The target is the phage tail assembly chaperone protein from an uncultured Caudovirales phage.

Target sequence: MNIIFGKENIKQDNKYIVLELDTIRFQPTNKKVTAYCVVEQVPILDMPKVDSMRSLHENLLINYRKRDWNFCEQALEHLQGFWGSELDTYYSDLRTRIETYQEKAPEGEWDGCIEKSLSFT

Starting nanobody, numbered sequentially along the chain: EVQLVESGGGLVQTGGSLRLSCTASGSHLILIAMGWYRQVPGTQYELVAGILVDGTTKYEDSVKGRFTISRDNAKNTLYLQMNSLKPEDTGMYYCAGEELFGGKESWGQGTQVTVSS

The predicted pose of the binder on its target:
Amino acid sequence: MNIIFGKENIKQDNKYIVLELDTIRFQPTNKKVTAYCVVEQVPILDMPKVDSMRSLHENLLINYRKRDWNFCEQALEHLQGFWGSELDTYYSDLRTRIETYQEKAPEGEWDGCIEKSLSFT
Amino acid sequence: EVQLVESGGGLVQTGGSLRLSCTASGSHLILIAMGWYRQVPGTQYELVAGILVDGTTKYEDSVKGRFTISRDNAKNTLYLQMNSLKPEDTGMYYCAGEELFGGKESWGQGTQVTVSS
Repeated sequence: MNIIFGKENIKQDNKYIVLELDTIRFQPTNKKVTAYCVVEQVPILDMPKVDSMRSLHENLLINYRKRDWNFCEQALEHLQGFWGSELDTYYSDLRTRIETYQEKAPEGEWDGCIEKSLSFT
Repeated sequence: EVQLVESGGGLVQTGGSLRLSCTASGSHLILIAMGWYRQVPGTQYELVAGILVDGTTKYEDSVKGRFTISRDNAKNTLYLQMNSLKPEDTGMYYCAGEELFGGKESWGQGTQVTVSS
């Protein structure tokens, strides 16, 4: 399971499942980079289940941007542990962010991006 | 977890050059930013140079034109080429990296740079 930055770096291949993760906005340039997780398909995976979980992951991201935290929590409950590895780290990080946002909604014009500055502190 | 190990420090005369290296091991593919920090004894850490996963660089004003940061993804190694060194560049130099998830930073143990008059 590998993390790739930038959609242009993703090779379309039926051996792999590609799942979008976070988009990072770097300040002050406002450049965006999207991270993707590439999952190798194994022959024993149930493809109807895999397709269902891929769709659920996509809907997680859609509803996250809509600030539909209840949908996100339900989706994360089913997604946690299915792919494993870096995806579980991603889902845990997202769950922590959502808990924060349930207490205090994102300020201003929030588009779901992670904000990172060029200063490494 | 990412482990960072620095090398390349040492003693050099004013006007000399050094090349620092930082090798990342472990889950290094998840580092979205890497950089070099320095500390002169009795002062705060300051960012010397940084590089983002997209290749964007940033330099402290006092080192612009003299220092060059680069990253070799094949060797998982961060470099700092230090030219035209001055006594005020003396300090402990640290490699640091920021991971994609959780906002976790990893730091090396540091390598000493001493610039004599």

Nothing here rests on measurement; every structure and every effect on binding is predicted.

The first step is H28Q+L29S, in the binder's CDR1, and the interface is predicted to bind better. Position 28 makes no lasting contact as either histidine or glutamine. L29 grazes target F5, whereas the serine grazes target I3, and binder D54 loses its salt bridge to target K31. These contacts don't explain the gain, but the pair becomes the baseline.

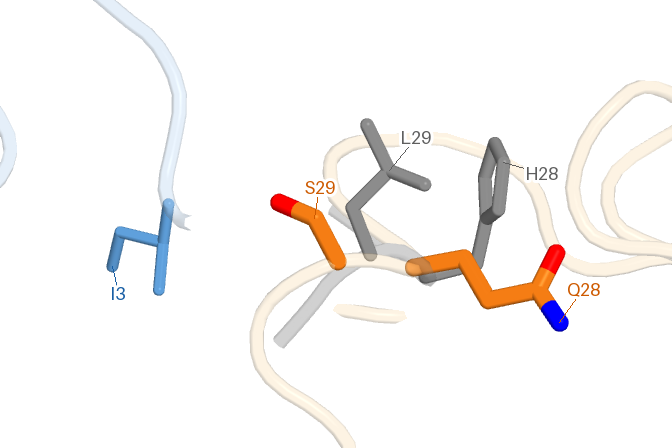
H28Q+L29S beside target I3, with old side chains in gray, new ones in orange and the target in blue. Dashes in these pictures mark polar contacts in a single prediction; the description keeps to bonds found in a majority of the models.

With L31M+G50S, the modelled binder holds the target less tightly than the baseline. Binder L31 has a glancing contact with target F5, and G50 with target L118 and F120; neither replacement keeps a steady one. Elsewhere, binder I32 gains packing and the D54 salt bridge returns, but L47 comes off target F120 and V53 off target F26. Those losses may outweigh the gains, and neither edit is kept.

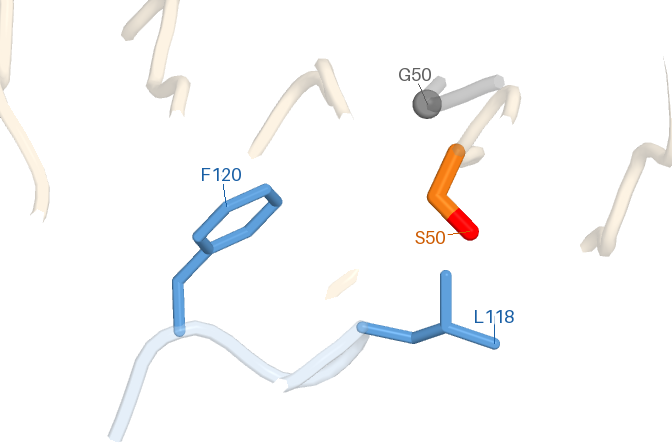
G50S with target L118 and F120.

The S27I+I30T+L100R variant is predicted to bind far worse. In the baseline, binder I30 rests on target I3, and L100 sits against target I3, F5 and I24, all hydrophobic strand residues. The variant cannot be placed reliably, so there are no new contacts to read. A charged arginine on that greasy patch is a plausible culprit, though the other edits could contribute. The baseline stands.

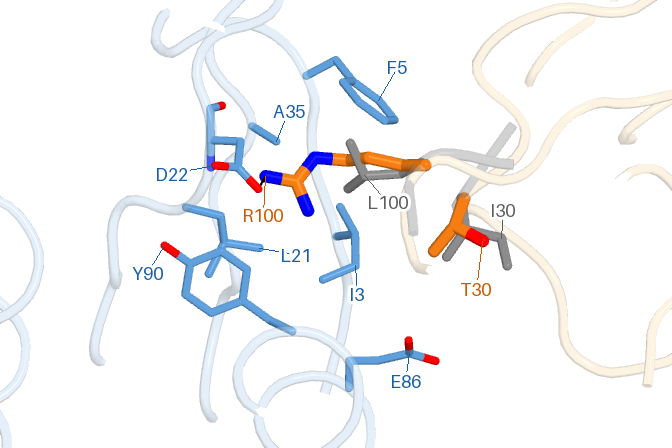
L100R and I30T, with target residues including I3, F5, L21 and D22.

G50S+L52F+G103N comes out as destabilizing for the computed complex. In CDR2, S50 now lies against target F120, but the phenylalanine at 52 keeps only target L118, giving up the leucine's contact with target F26. In CDR3, N103 brushes target K116, which gains a hydrogen bond to the binder's L100 backbone and loses its salt bridge to E98. Losing that bridge and the F26 packing may be the cost, and the edits are dropped.

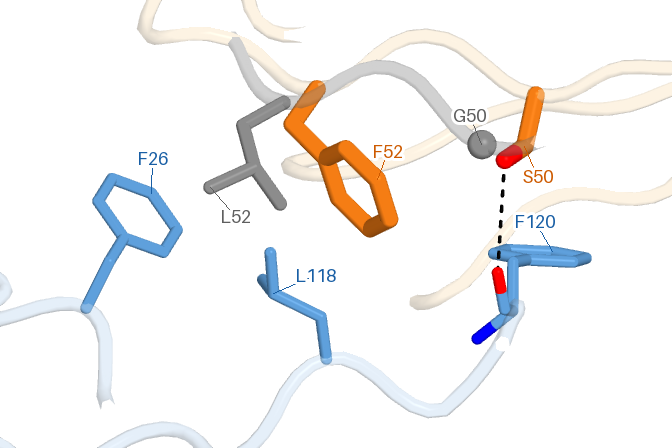
L52F and G50S among target F26, L118 and F120.

Next the binder takes I30E+G35S, and its predicted affinity rises sharply. Where I30 simply leans on target I3, E30 makes a backbone-to-backbone hydrogen bond with it, packs against target I4 and F5, and hydrogen-bonds to the F5 backbone. Its neighbour S29 now packs on target I3 and hydrogen-bonds to that residue's backbone and to target E86. CDR1 seems to have settled along the target's N-terminal strand, satisfying backbone groups that an isoleucine side chain cannot. Binder position 35 has no steady contact before or after, though an indirect effect is possible. Both edits enter the baseline.

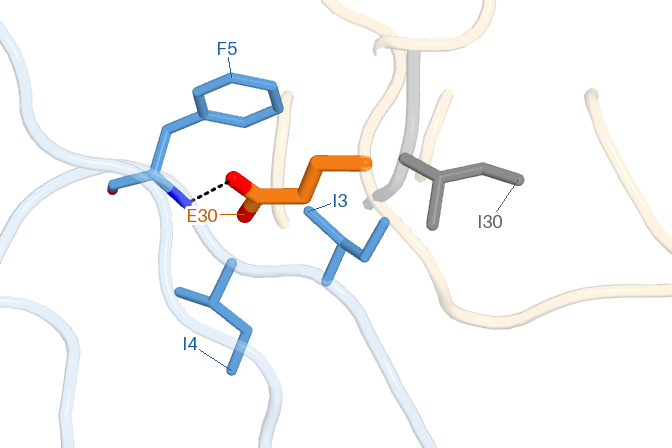
I30E with target I3, I4 and F5, the old binder laid onto the new pose.

For G50S+K58T, the interface is expected to bind far worse. Binder position 50 still only skims target L118. K58 lies across target L118 and F120, presumably using its long aliphatic stem, while the shorter threonine reaches only F120. CDR1 shifts too: S29 loses its hydrogen bond to target E86, and E30 its backbone pairing with target I3. The damage may thus extend beyond the edited site, and the baseline is unchanged.

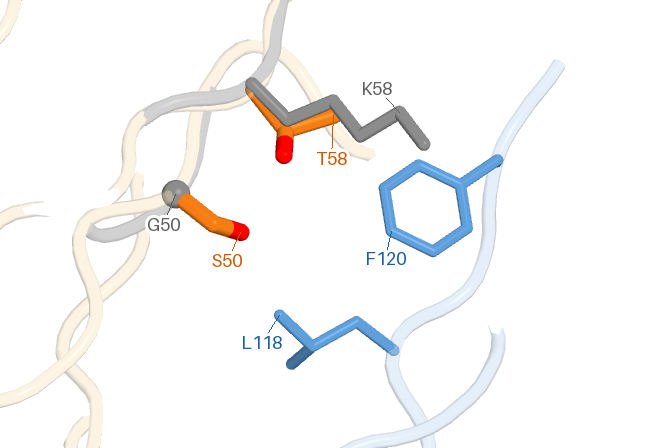
K58T and G50S with target L118 and F120, the old binder superposed on the new pose.

In the prediction, S29I+L52I binds much less tightly than the baseline. Binder S29 hydrogen-bonds to target E86 and the I3 backbone, and L52 nestles among target F26, K116, S117 and L118. No trustworthy pose emerges for the variant. Isoleucine has no hydroxyl to offer at 29, and its branching near the backbone may fit poorly at 52; either could be responsible. Both are left behind.

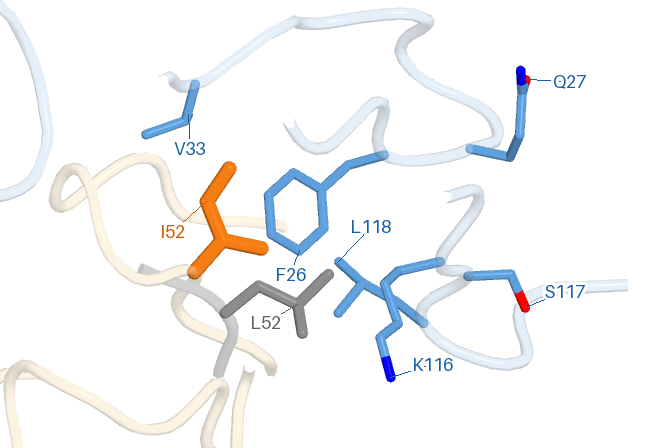
L52I with target residues including F26, K116, S117 and L118.

The S29N+Y59N+L100W variant is computed to bind far worse. N29 merely grazes target I3, without the serine's hydrogen bonds, and binder position 59 stays at the fringe of target F120. W100 keeps the leucine's contacts with target F5 and I24 and adds D22, but the binder's G102 backbone lets go of target D93. The bulky indole may displace CDR3 while CDR1 loses its grip. Nothing is carried forward.

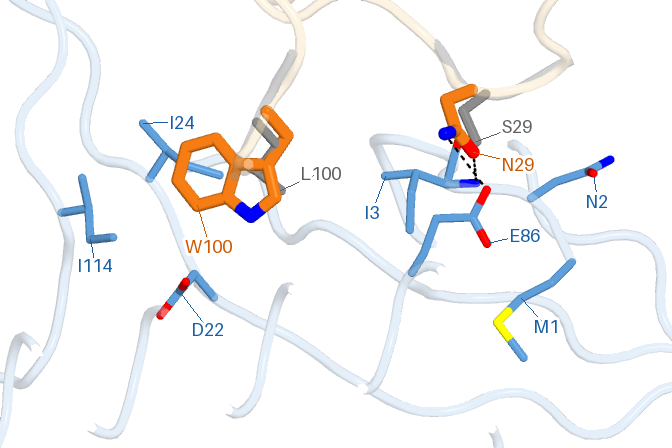
L100W and S29N with target residues including I3, D22, I24 and E86.

The predicted verdict on L31M+G50F+I51L is strongly destabilizing. F50 packs against target L118 and F120, where glycine offers almost nothing, while M31 and L51 lose the faint contacts of their predecessors. Meanwhile binder S29 loses its hold on target I3 and E86. Extra hydrophobic contact in CDR2 apparently cannot pay for a loosened CDR1, so the baseline stays.

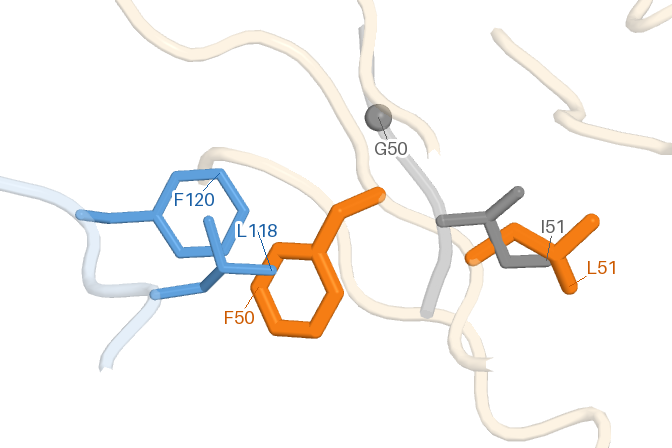
G50F and I51L beside target L118 and F120.

When the binder carries G50A+D54R+G102L, its modelled affinity falls steeply. In the baseline, binder D54 touches target F26 and hydrogen-bonds to target T29, and the G102 backbone bonds to target D93. The variant's placement is too uncertain to interpret. Reversing the charge near target K31 could hurt, as could replacing a flexible glycine in CDR3, but both ideas are conjecture. The edits are discarded.

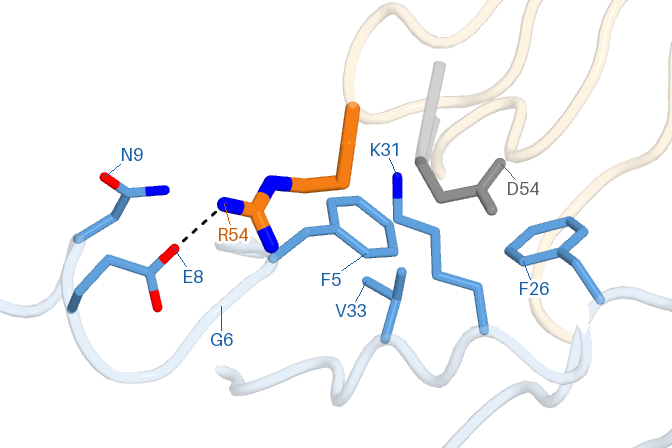
D54R with target residues including F5, F26, K31 and V33.

For E30M+I32W, the computed interface binds far worse. M30 lies against target M1 and I3 but makes none of E30's hydrogen bonds to the strand. W32 retains target F5, F26 and K116 while losing the isoleucine's contact with target I24. Binder S29 also loses its packing on target I3 and its bond to E86. Plain packing seems a poor substitute for the strand bonds, and the tryptophan may crowd its site. The baseline holds.

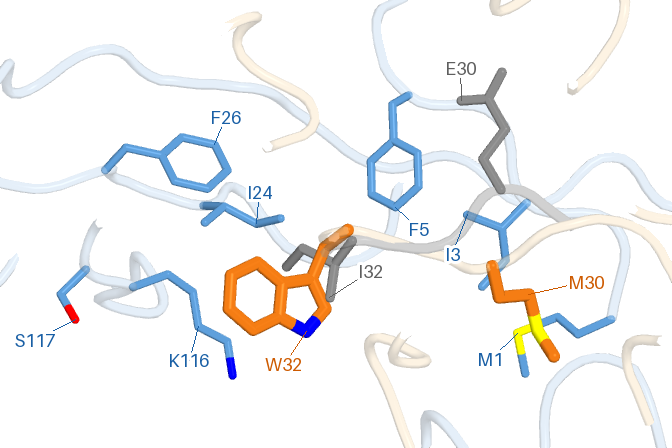
I32W and E30M with target residues including M1, I3, F5, I24, F26 and K116.

G50E+T57K+F101I is predicted to bind more tightly than the baseline. In place of glycine's glancing contact, E50 packs along target L118, S119 and F120 and hydrogen-bonds to both the backbone and the side chain of S119. Binder L47 and T56 gain packing on the same loop, while position 57 still only brushes L118. In CDR3, I101 keeps target I3, T89 and Y90, gives up L21 and D93, and picks up E86, which loses its bond to binder S29. Glutamate's reach and polar tip could explain why it fares differently from serine, alanine or phenylalanine at 50, although none is tested alone. All three edits join the baseline.

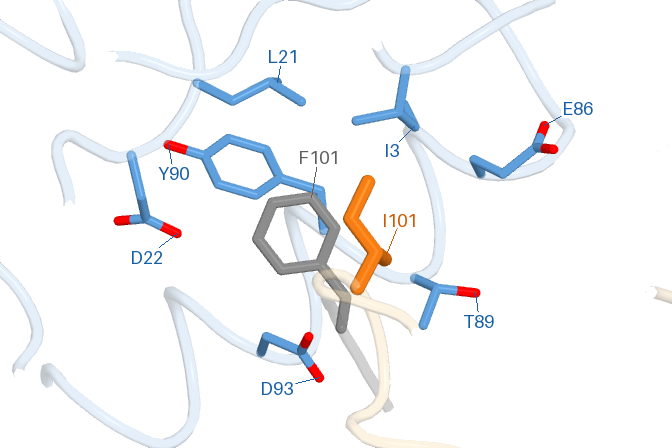
F101I with target residues including I3, L21, E86, T89, Y90 and D93.

The S29A+I101R variant is expected to bind far worse. Binder S29 packs on target N2 and I3 and bonds to the I3 backbone; alanine keeps none of this, and neighbouring E30 loses its strand hydrogen bonds too. R101 retains only target T89 of the isoleucine's partners and forms no salt bridge with the nearby acids. Both the missing hydroxyl and the lost hydrophobic packing probably matter, and neither edit is retained.

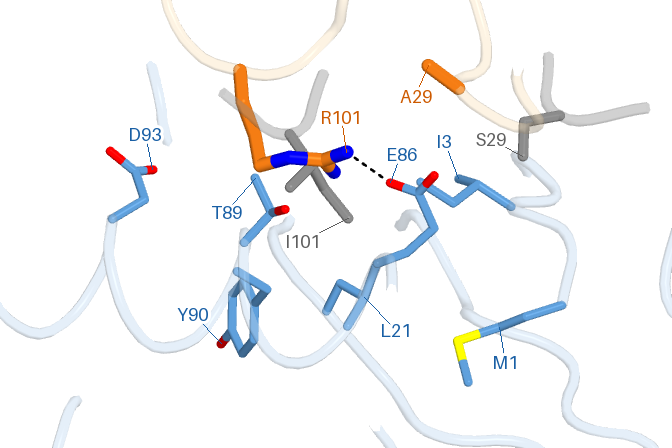
I101R and S29A with target residues including I3, E86, T89, Y90 and D93.

S29H+V53P proves strongly destabilizing in the model. P53 contacts target F5 and F26 just as the valine does. H29 still leans on target I3 but loses the bond to its backbone, and binder E30 again loses its hydrogen bonds to target I3 and F5. This suggests that a ring at 29 keeps CDR1 from seating on the strand, though proline may also strain CDR2. The baseline remains.

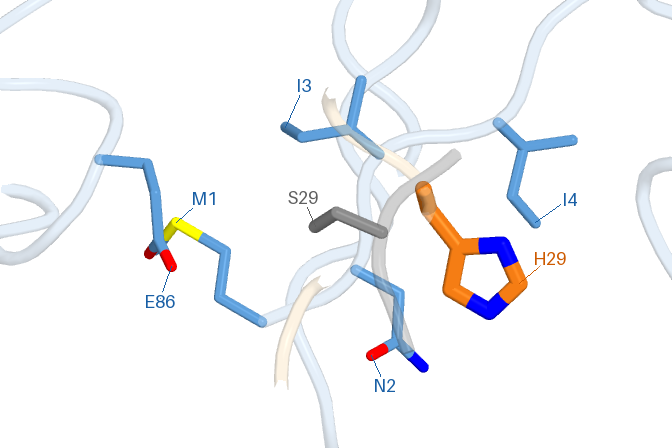
S29H with target M1, N2, I3, I4 and E86.

With T56Y+Y59I, the binder's predicted affinity holds about steady. Y56 keeps the threonine's contact with target L118 and extends to target P28 and T29, while binder position 59 remains marginal to target F120. The added loop contacts may be too peripheral to matter, and the edits are not adopted.

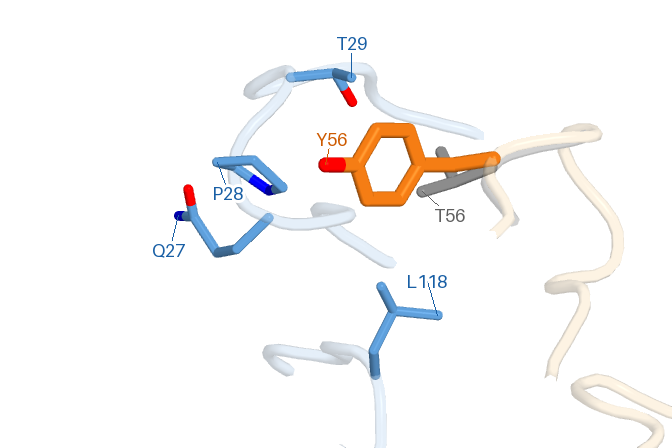
T56Y with target Q27, P28, T29 and L118.

For Q28L+L31I+L100N, the interface is predicted to bind far worse. In this baseline binder Q28 hydrogen-bonds to target N2, which a leucine side chain cannot do, and position 31 grazes target F5 either way. N100 loses the leucine's packing on target F5 and I24, as one might expect of a small polar residue on a hydrophobic patch. CDR1 also appears to slip out of register, with S29 leaving target I3 for F5 and N9. These edits are set aside.

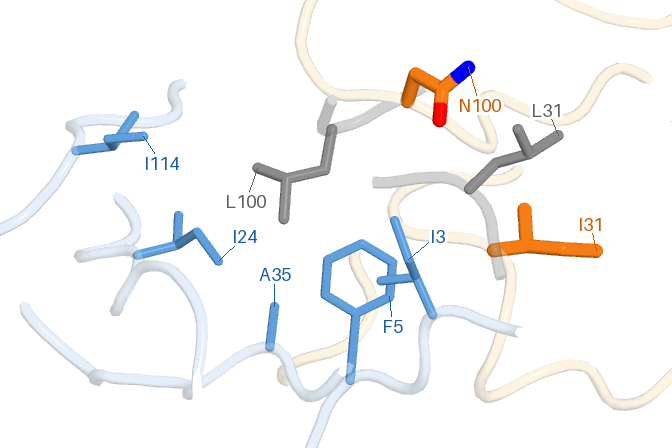
L100N and L31I with target I3, F5, I24, A35 and I114.

The best design overall therefore carries H28Q+L29S+I30E+G35S+G50E+T57K+F101I. It is predicted to bind far better than the starting nanobody, and its interface is modelled with confidence.

Final sequence: EVQLVESGGGLVQTGGSLRLSCTASGSQSELIAMSWYRQVPGTQYELVAEILVDGTKKYEDSVKGRFTISRDNAKNTLYLQMNSLKPEDTGMYYCAGEELIGGKESWGQGTQVTVSS

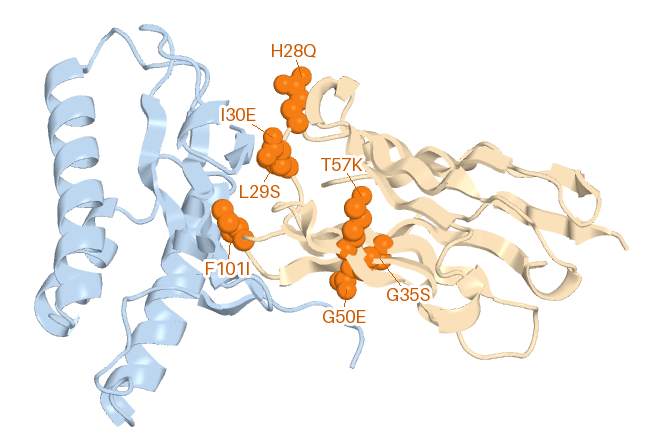
The whole final complex, with the target in pale blue, the binder in pale orange and side chains that differ from the start as orange spheres.

What the predictions favor against this target is a hydrophobic centre flanked by hydrogen bonds, with the caveat that every edit comes in company, so single-position preferences are inferred. Along the target's N-terminal strand, they favor a polar CDR1: glutamine at 28, a small hydroxyl-bearing serine at 29 and glutamate at 30, the last two bonding to the target backbone. At the target's C-terminal loop, they favor glutamate at binder position 50, reaching target S119, and the long K58 lying over target L118 and F120.

Between these anchors, medium-sized aliphatic side chains at binder positions 32, 52, 53 and 100 cover target F5, I24 and F26, and binder E98 pairs with target K116. Against the target helix, the binder does best with a hydrophobic residue at 101, isoleucine in the best design, and with G102 offering its backbone to target D93. The predictions argue against replacing binder S29, putting charged or polar side chains at 100 or 101, or placing large aromatics at 32, 52 or 100. Above all, they disfavor packing gained at the expense of CDR1's hydrogen bonds to the target strand.